Researcher: The target is an Agenet domain-containing protein from Solanum, with this sequence: MANRNDVEKNHKRRVNVISMNIRKLVYKRQEASRIFQRNDEVEAVSEEKGYLGSYYRATILYPVGNCSDYRVKYKTLVNDDQITPLEWYVRASELRPVPPEISRETKPMETYDIVDAYDKEGWWIGVITGKVEQEYRVYFPTSKEEIVFSADKLRFHQEWSDGEWKFPSFG

The starting design is a 64-residue minibinder: MTPAEIVKLAADTIMAEMEAEIKAAGSTLEEVLEAEGEGREFNEDFHDRAFKLVKKLAEEHAKQ

The predicted pose of the binder on its target:
Amino acid sequence: MANRNDVEKNHKRRVNVISMNIRKLVYKRQEASRIFQRNDEVEAVSEEKGYLGSYYRATILYPVGNCSDYRVKYKTLVNDDQITPLEWYVRASELRPVPPEISRETKPMETYDIVDAYDKEGWWIGVITGKVEQEYRVYFPTSKEEIVFSADKLRFHQEWSDGEWKFPSFG
Amino acid sequence: MTPAEIVKLAADTIMAEMEAEIKAAGSTLEEVLEAEGEGREFNEDFHDRAFKLVKKLAEEHAKQ
């Protein structure tokens, strides 16, 4: 019999499989170096249950824990007083620079493109499913909603990995 | 099928598969989403799988 709590390990088995490669290699490397400077504009990914799949703009205040985390000040999220900007500690792996702007003239948006839609003070990942007059219908897999957005509320989705911006290769 | 139906089918299919994987591992989706760091990793894996399936289904539909 294993010396560990077998019931608890079974309880966490799928979670360990999902995160194994990331936890094993990438997370430890990110803790070793400073990525962001004071006053850098960044985006923070939310880990809150109702906010998964969103990015929120923030400003770097200072690093903590040998740069494993940063104190940030959110641009639009506020405390319970609805007035003062929220400050929070965010892991370096949950921060990224503001993505570069991509001209729609260079790459027009098409059905099945992966986009971020600006809504509720943040950017939410979704998929274009059609065009309605001069706007775009976007489906959000996590909330199972389909919502129409004007082009100025959309941006191509980009992924930040290993210090580089990459497009998902979906077609 | 419409593009919306294709995307919805892909997302629903992947969510069901990942929930089954979680259940087989002895956990629940709620526990995964609430665990420190695992909610984000689940969300990334889910979207990666879902978007790849969207591509596959869209290509198959275009042949019809």

How does it sit on the target?

Modeller: Every structure and outcome here is a computed prediction, and none is an experimental measurement. The binder has three helices. On helix 1, its P3, I6 and V7 gather around target Y112, V7 also reaches target V127, T129 and Y139, and A11 meets target P141. On helix 3, binder F46 and H47 also touch P141, F51 covers target I114, I125 and V127, and V54 and A58 lie against Y112. Binder E30 and E36 form salt bridges with target K49 and R91, respectively, and the backbone of binder G37 hydrogen-bonds to target E47.

Researcher: Take each mutant against the parent, meaning the best design so far. What does R40→W do?

Modeller: Predicted affinity is essentially unchanged. Binder R40, on helix 3, rests against target V45 and E94, and tryptophan keeps both contacts in a shifted pose. A positive charge seems dispensable here, but the parent keeps arginine.

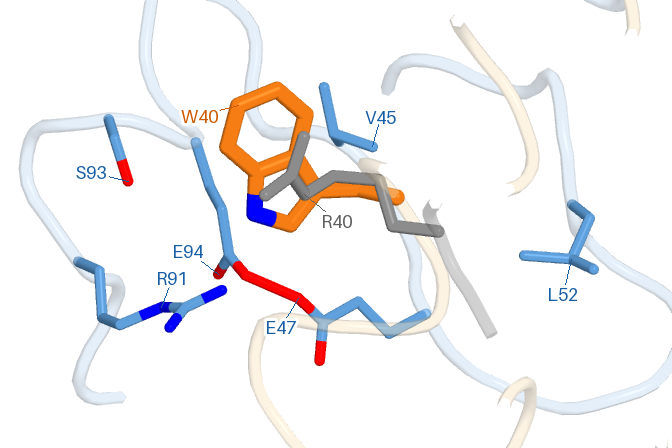
R40→W beside target V45, R91 and E94, with the old side chain gray, the new one orange and target residues blue. In every panel, a dashed line is a polar contact in that particular model; only those that persist from model to model count as bonds in the text.

Researcher: What about A11→K + G39→L?

Modeller: Predicted affinity decreases sharply. In the parent, A11 sits against target P141, and G39 on helix 3 grazes target L52. The mutant cannot be placed reliably. Larger side chains may crowd these spots, though either replacement could be responsible.

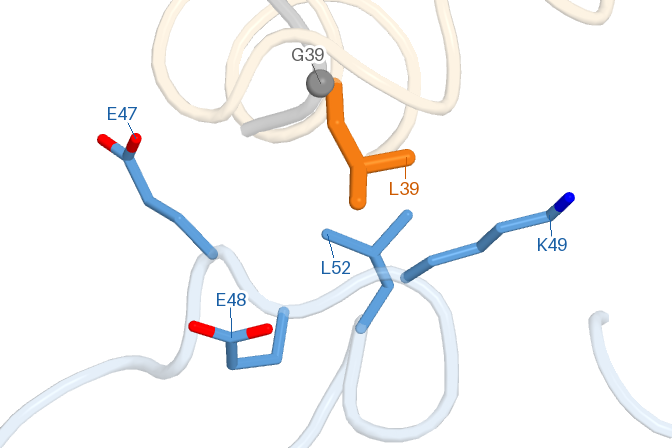
G39→L, overlaid on the parent's pose, with target E47, K49 and L52.

Researcher: And G26→H + G37→N?

Modeller: The pair is predicted to destabilize the complex severely. Both glycines lie in binder loops, where G26 has no lasting target contact and G37 makes the backbone hydrogen bond to target E47. No dependable pose emerges. Glycine allows unusual backbone angles, which one of these turns may need.

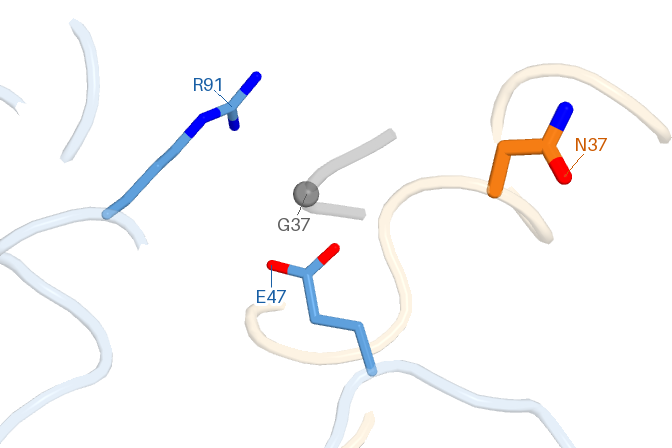
G37→N, overlaid on the parent's pose, with target E47 and R91.

Researcher: How does N43→F + F46→Y fare?

Modeller: It is expected to reduce affinity greatly. On helix 3, binder N43 touches target L52, and F46 touches target P141. The mutant's position is uncertain, so I can only infer that the new ring, the added hydroxyl or both fit poorly against these nonpolar loop residues.

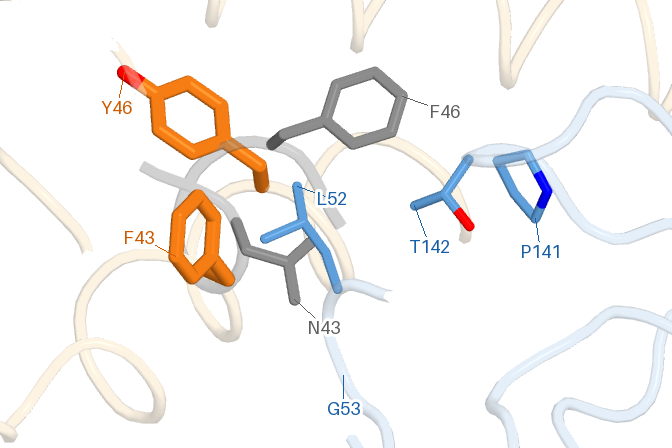
N43→F + F46→Y with target L52, G53, P141 and T142.

Researcher: What happens with G26→Y + E38→I?

Modeller: There is a large decrease in predicted affinity, with no trustworthy pose. Neither the binder's loop residue G26 nor E38 on helix 3 steadily touches the target, so contacts do not explain it. Both mutants that replace G26 fare badly, but each carries another replacement.

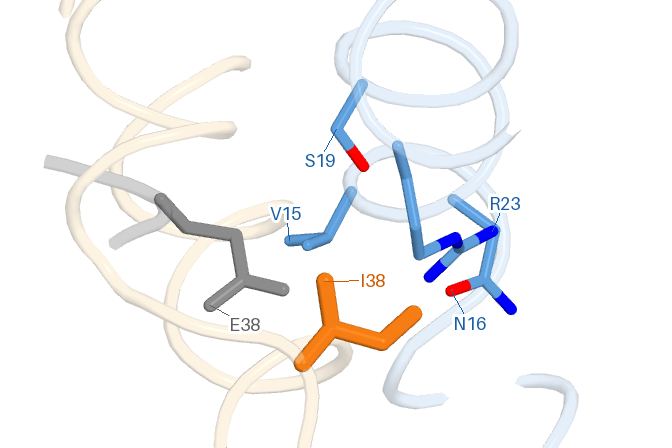
E38→I, overlaid on the parent's pose, with target V15, N16, S19 and R23.

Researcher: What does P3→V do?

Modeller: It is predicted to destabilize the complex strongly. Binder P3, at the start of helix 1, nestles against target T111, Y112 and T129, whereas the valine mutant has no clear placement. Valine is also nonpolar, so proline's ring shape or backbone rigidity probably matters.

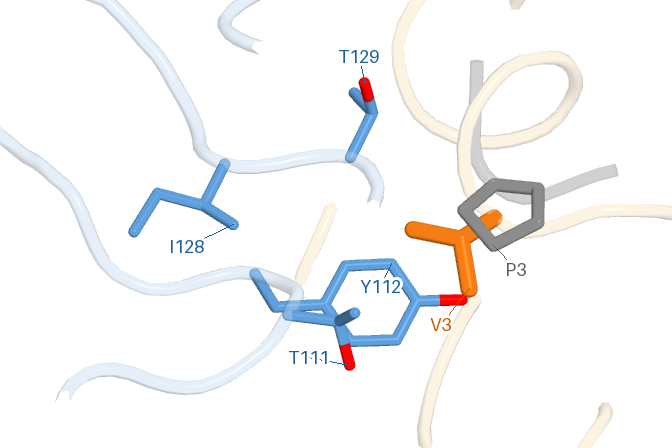
P3→V with target T111, Y112 and T129.

Researcher: And H47→W?

Modeller: Predicted affinity decreases. Tryptophan on helix 3 keeps histidine's contacts with target I125 and P141, but the binder moves. Its G37 loses the hydrogen bond to target E47, R40 leaves target E94, and F51 leaves target I125. The larger ring seems to fit only at the expense of contacts elsewhere.

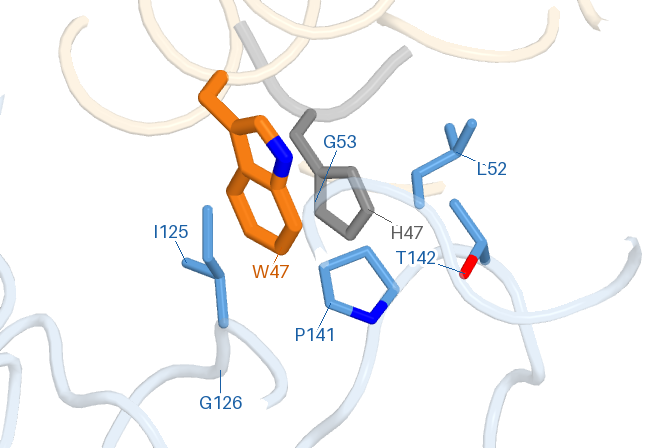
H47→W with target L52, I125 and P141.

Researcher: How about S27→L?

Modeller: Expected affinity stays about level. The pose shifts, but neither serine nor leucine in this binder loop holds a target contact, so the added nonpolar surface apparently goes unused.

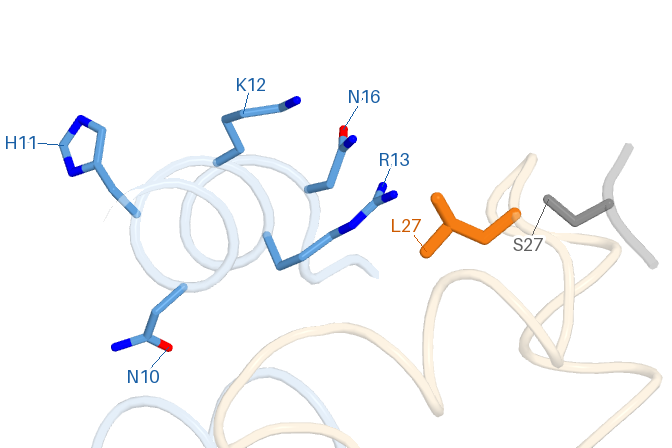
S27→L with target H11, K12, R13 and N16.

Researcher: What comes of K8→Q?

Modeller: The predicted stability of the complex hardly changes. Binder K8, on helix 1, leans on target Y139. Glutamine keeps that contact, adds a hydrogen bond to it and reaches target P141 and K144. As the pose adjusts, however, binder A4 trades target T129 for Y139, G37 loses its bond to target E47, and F46 leaves P141. Gains and losses may cancel, and the parent keeps lysine.

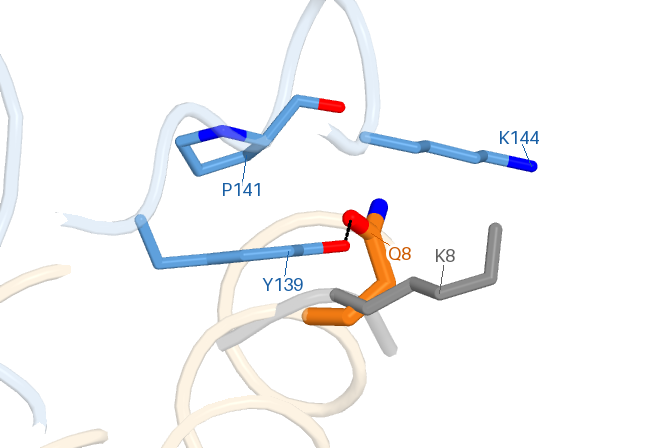
K8→Q with target Y139, P141 and K144.

Researcher: And E21→M?

Modeller: Predicted affinity is much the same. Neither side chain at this helix 1 position consistently meets the target. A shift brings binder E41 against target N21, without evident benefit.

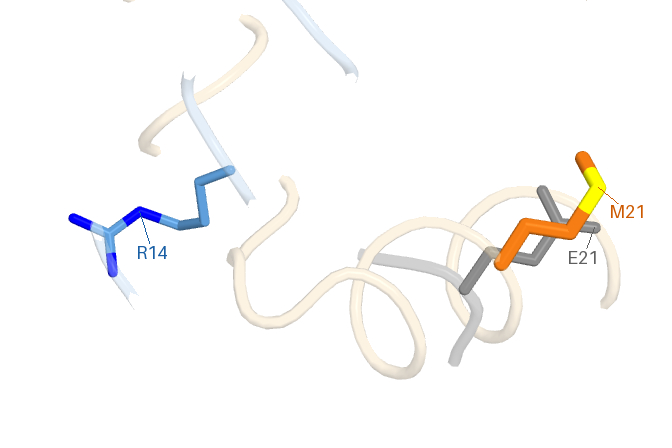
E21→M with target R14.

Researcher: What about D45→A?

Modeller: Predicted affinity increases. Neither aspartate nor alanine at this helix 3 position has a steady target contact, so direct contacts do not account for it. Alanine favors a helix more than aspartate does and may steady the segment carrying binder F46 and H47. The pose also shifts. This mutant becomes the parent.

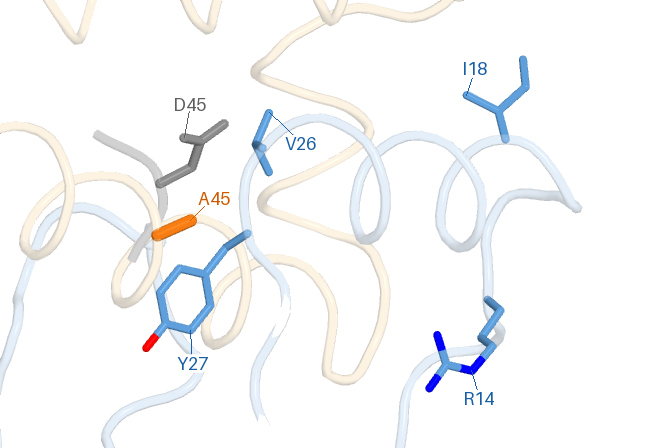
D45→A with target R14, I18, V26 and Y27.

Researcher: On that parent, what does R40→Y do?

Modeller: It is expected to reduce affinity sharply. Binder R40 touches target V45 in this parent, and with tyrosine no reliable pose appears. Tryptophan is tolerated here in the starting design, so neither bulk nor loss of charge is a sufficient explanation. The particular ring or the changed parent may matter.

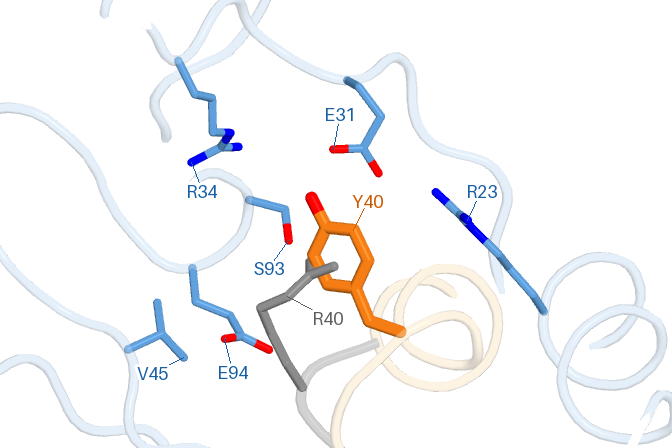
R40→Y, overlaid on the parent's pose, with target V45, S93 and E94.

Researcher: How does E36→Y + F51→M fare?

Modeller: Together they are predicted to destabilize the complex greatly. In the binder's loop, tyrosine still touches target R91 but cannot keep glutamate's salt bridge. On helix 3, methionine retains target I114 and V127 while exchanging I125 for F170. The binder shifts, and its H47 leaves target P141. Losing the charge pair, the broad aromatic ring or both could explain the result.

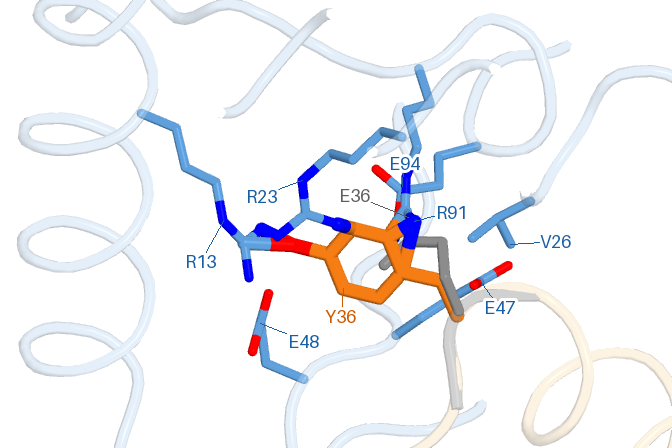
E36→Y, with the parent overlaid on the mutant's pose, beside target E47, R91 and E94.

Researcher: And K8→N + A20→E?

Modeller: Predicted affinity decreases. Both positions are on helix 1. Asparagine keeps the contact with target Y139 and adds a hydrogen bond, while binder position 20 has no steady contact either way. Elsewhere, binder V7 loses target T129, and H47 loses target P141. The replacements cannot be judged separately, but as with glutamine, a new bond to Y139 comes with no net gain.

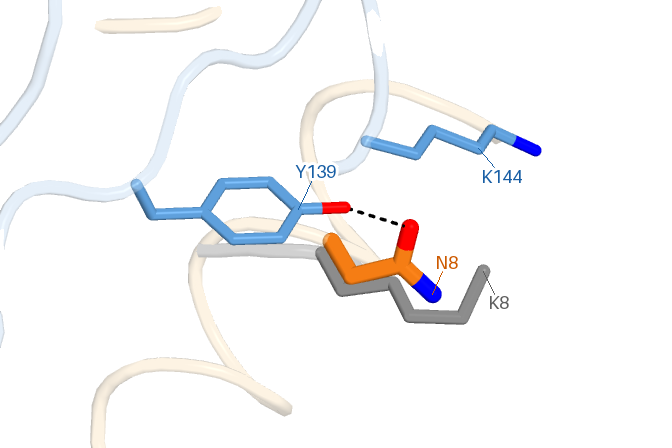
K8→N with target Y139 and K144.

Researcher: What happens with A4→K + S27→T?

Modeller: This mutant is expected to enhance affinity. On helix 1, binder A4 touches target T129, whereas the longer lysine lies against target Y139 and E146. Its hydrocarbon stem suits an aromatic ring and its charge may complement the glutamate, although no salt bridge is predicted. Binder loop position 27 still has no steady contact. Lysine is a plausible cause, but no mutant isolates it. Both replacements pass into the parent.

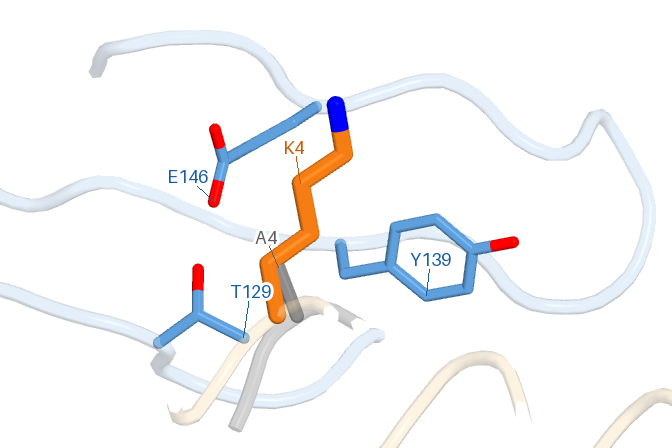
A4→K with target T129, Y139 and E146.

Researcher: What about G37→K + V54→F?

Modeller: Predicted affinity decreases steeply. In the parent, the G37 backbone bonds to target E47, and V54 on helix 3 sits against target Y112. The mutant has no well-defined placement. Lysine may strain the loop, or phenylalanine may crowd Y112. Both mutants that replace G37 fare badly, though neither changes it alone.

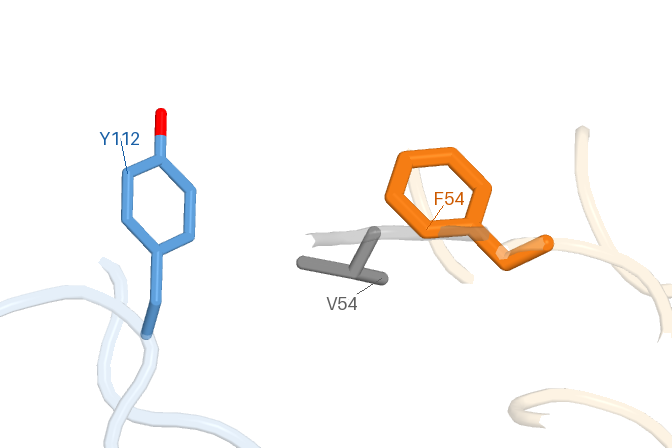
V54→F, overlaid on the parent's pose, with target Y112.

Researcher: Which design ranks highest overall?

Modeller: The one carrying A4→K + S27→T + D45→A. Its predicted affinity is far above the starting design's, and its interface is modelled with confidence. Its sequence is: MTPKEIVKLAADTIMAEMEAEIKAAGTTLEEVLEAEGEGREFNEAFHDRAFKLVKKLAEEHAKQ

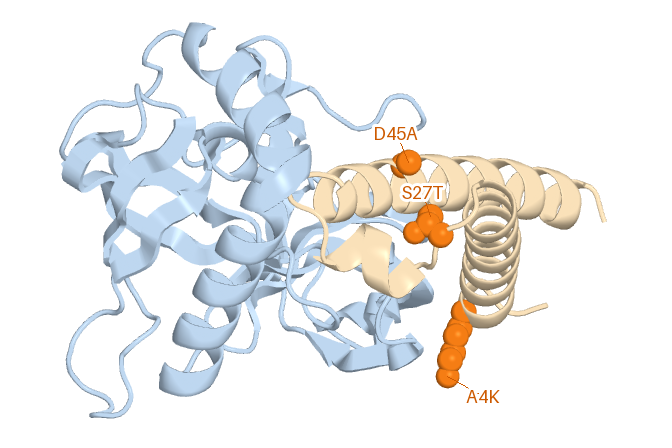
The whole final complex, with the target pale blue, the binder pale orange and the side chains that differ from the start as orange spheres.

Researcher: What does this target want from a binder?

Modeller: The predictions favor compact nonpolar side chains around target Y112, supplied by binder P3, I6, V7, V54 and A58, with proline strongly preferred to valine at position 3. The best design puts F51's aromatic ring over target I114, I125 and V127, and the modest ring of H47 on I125. Its small A11 and aromatic F46 meet target P141, while N43 meets target L52 and R40 meets target V45. On the polar side, it pairs acidic E36 with target R91 and keeps G37 for the backbone bond to target E47.

The predictions also favor alanine at binder position 45, and lysine at 4, reaching target Y139 and E146, together with threonine at 27. They argue against tryptophan at 47 and tyrosine at 40. On evidence from paired replacements only, they also discourage replacing the loop glycines, giving up E36 or F51, and enlarging positions 11, 39, 43, 46 or 54. An extra hydrogen bond brings no expected benefit here when existing contacts are lost along with it.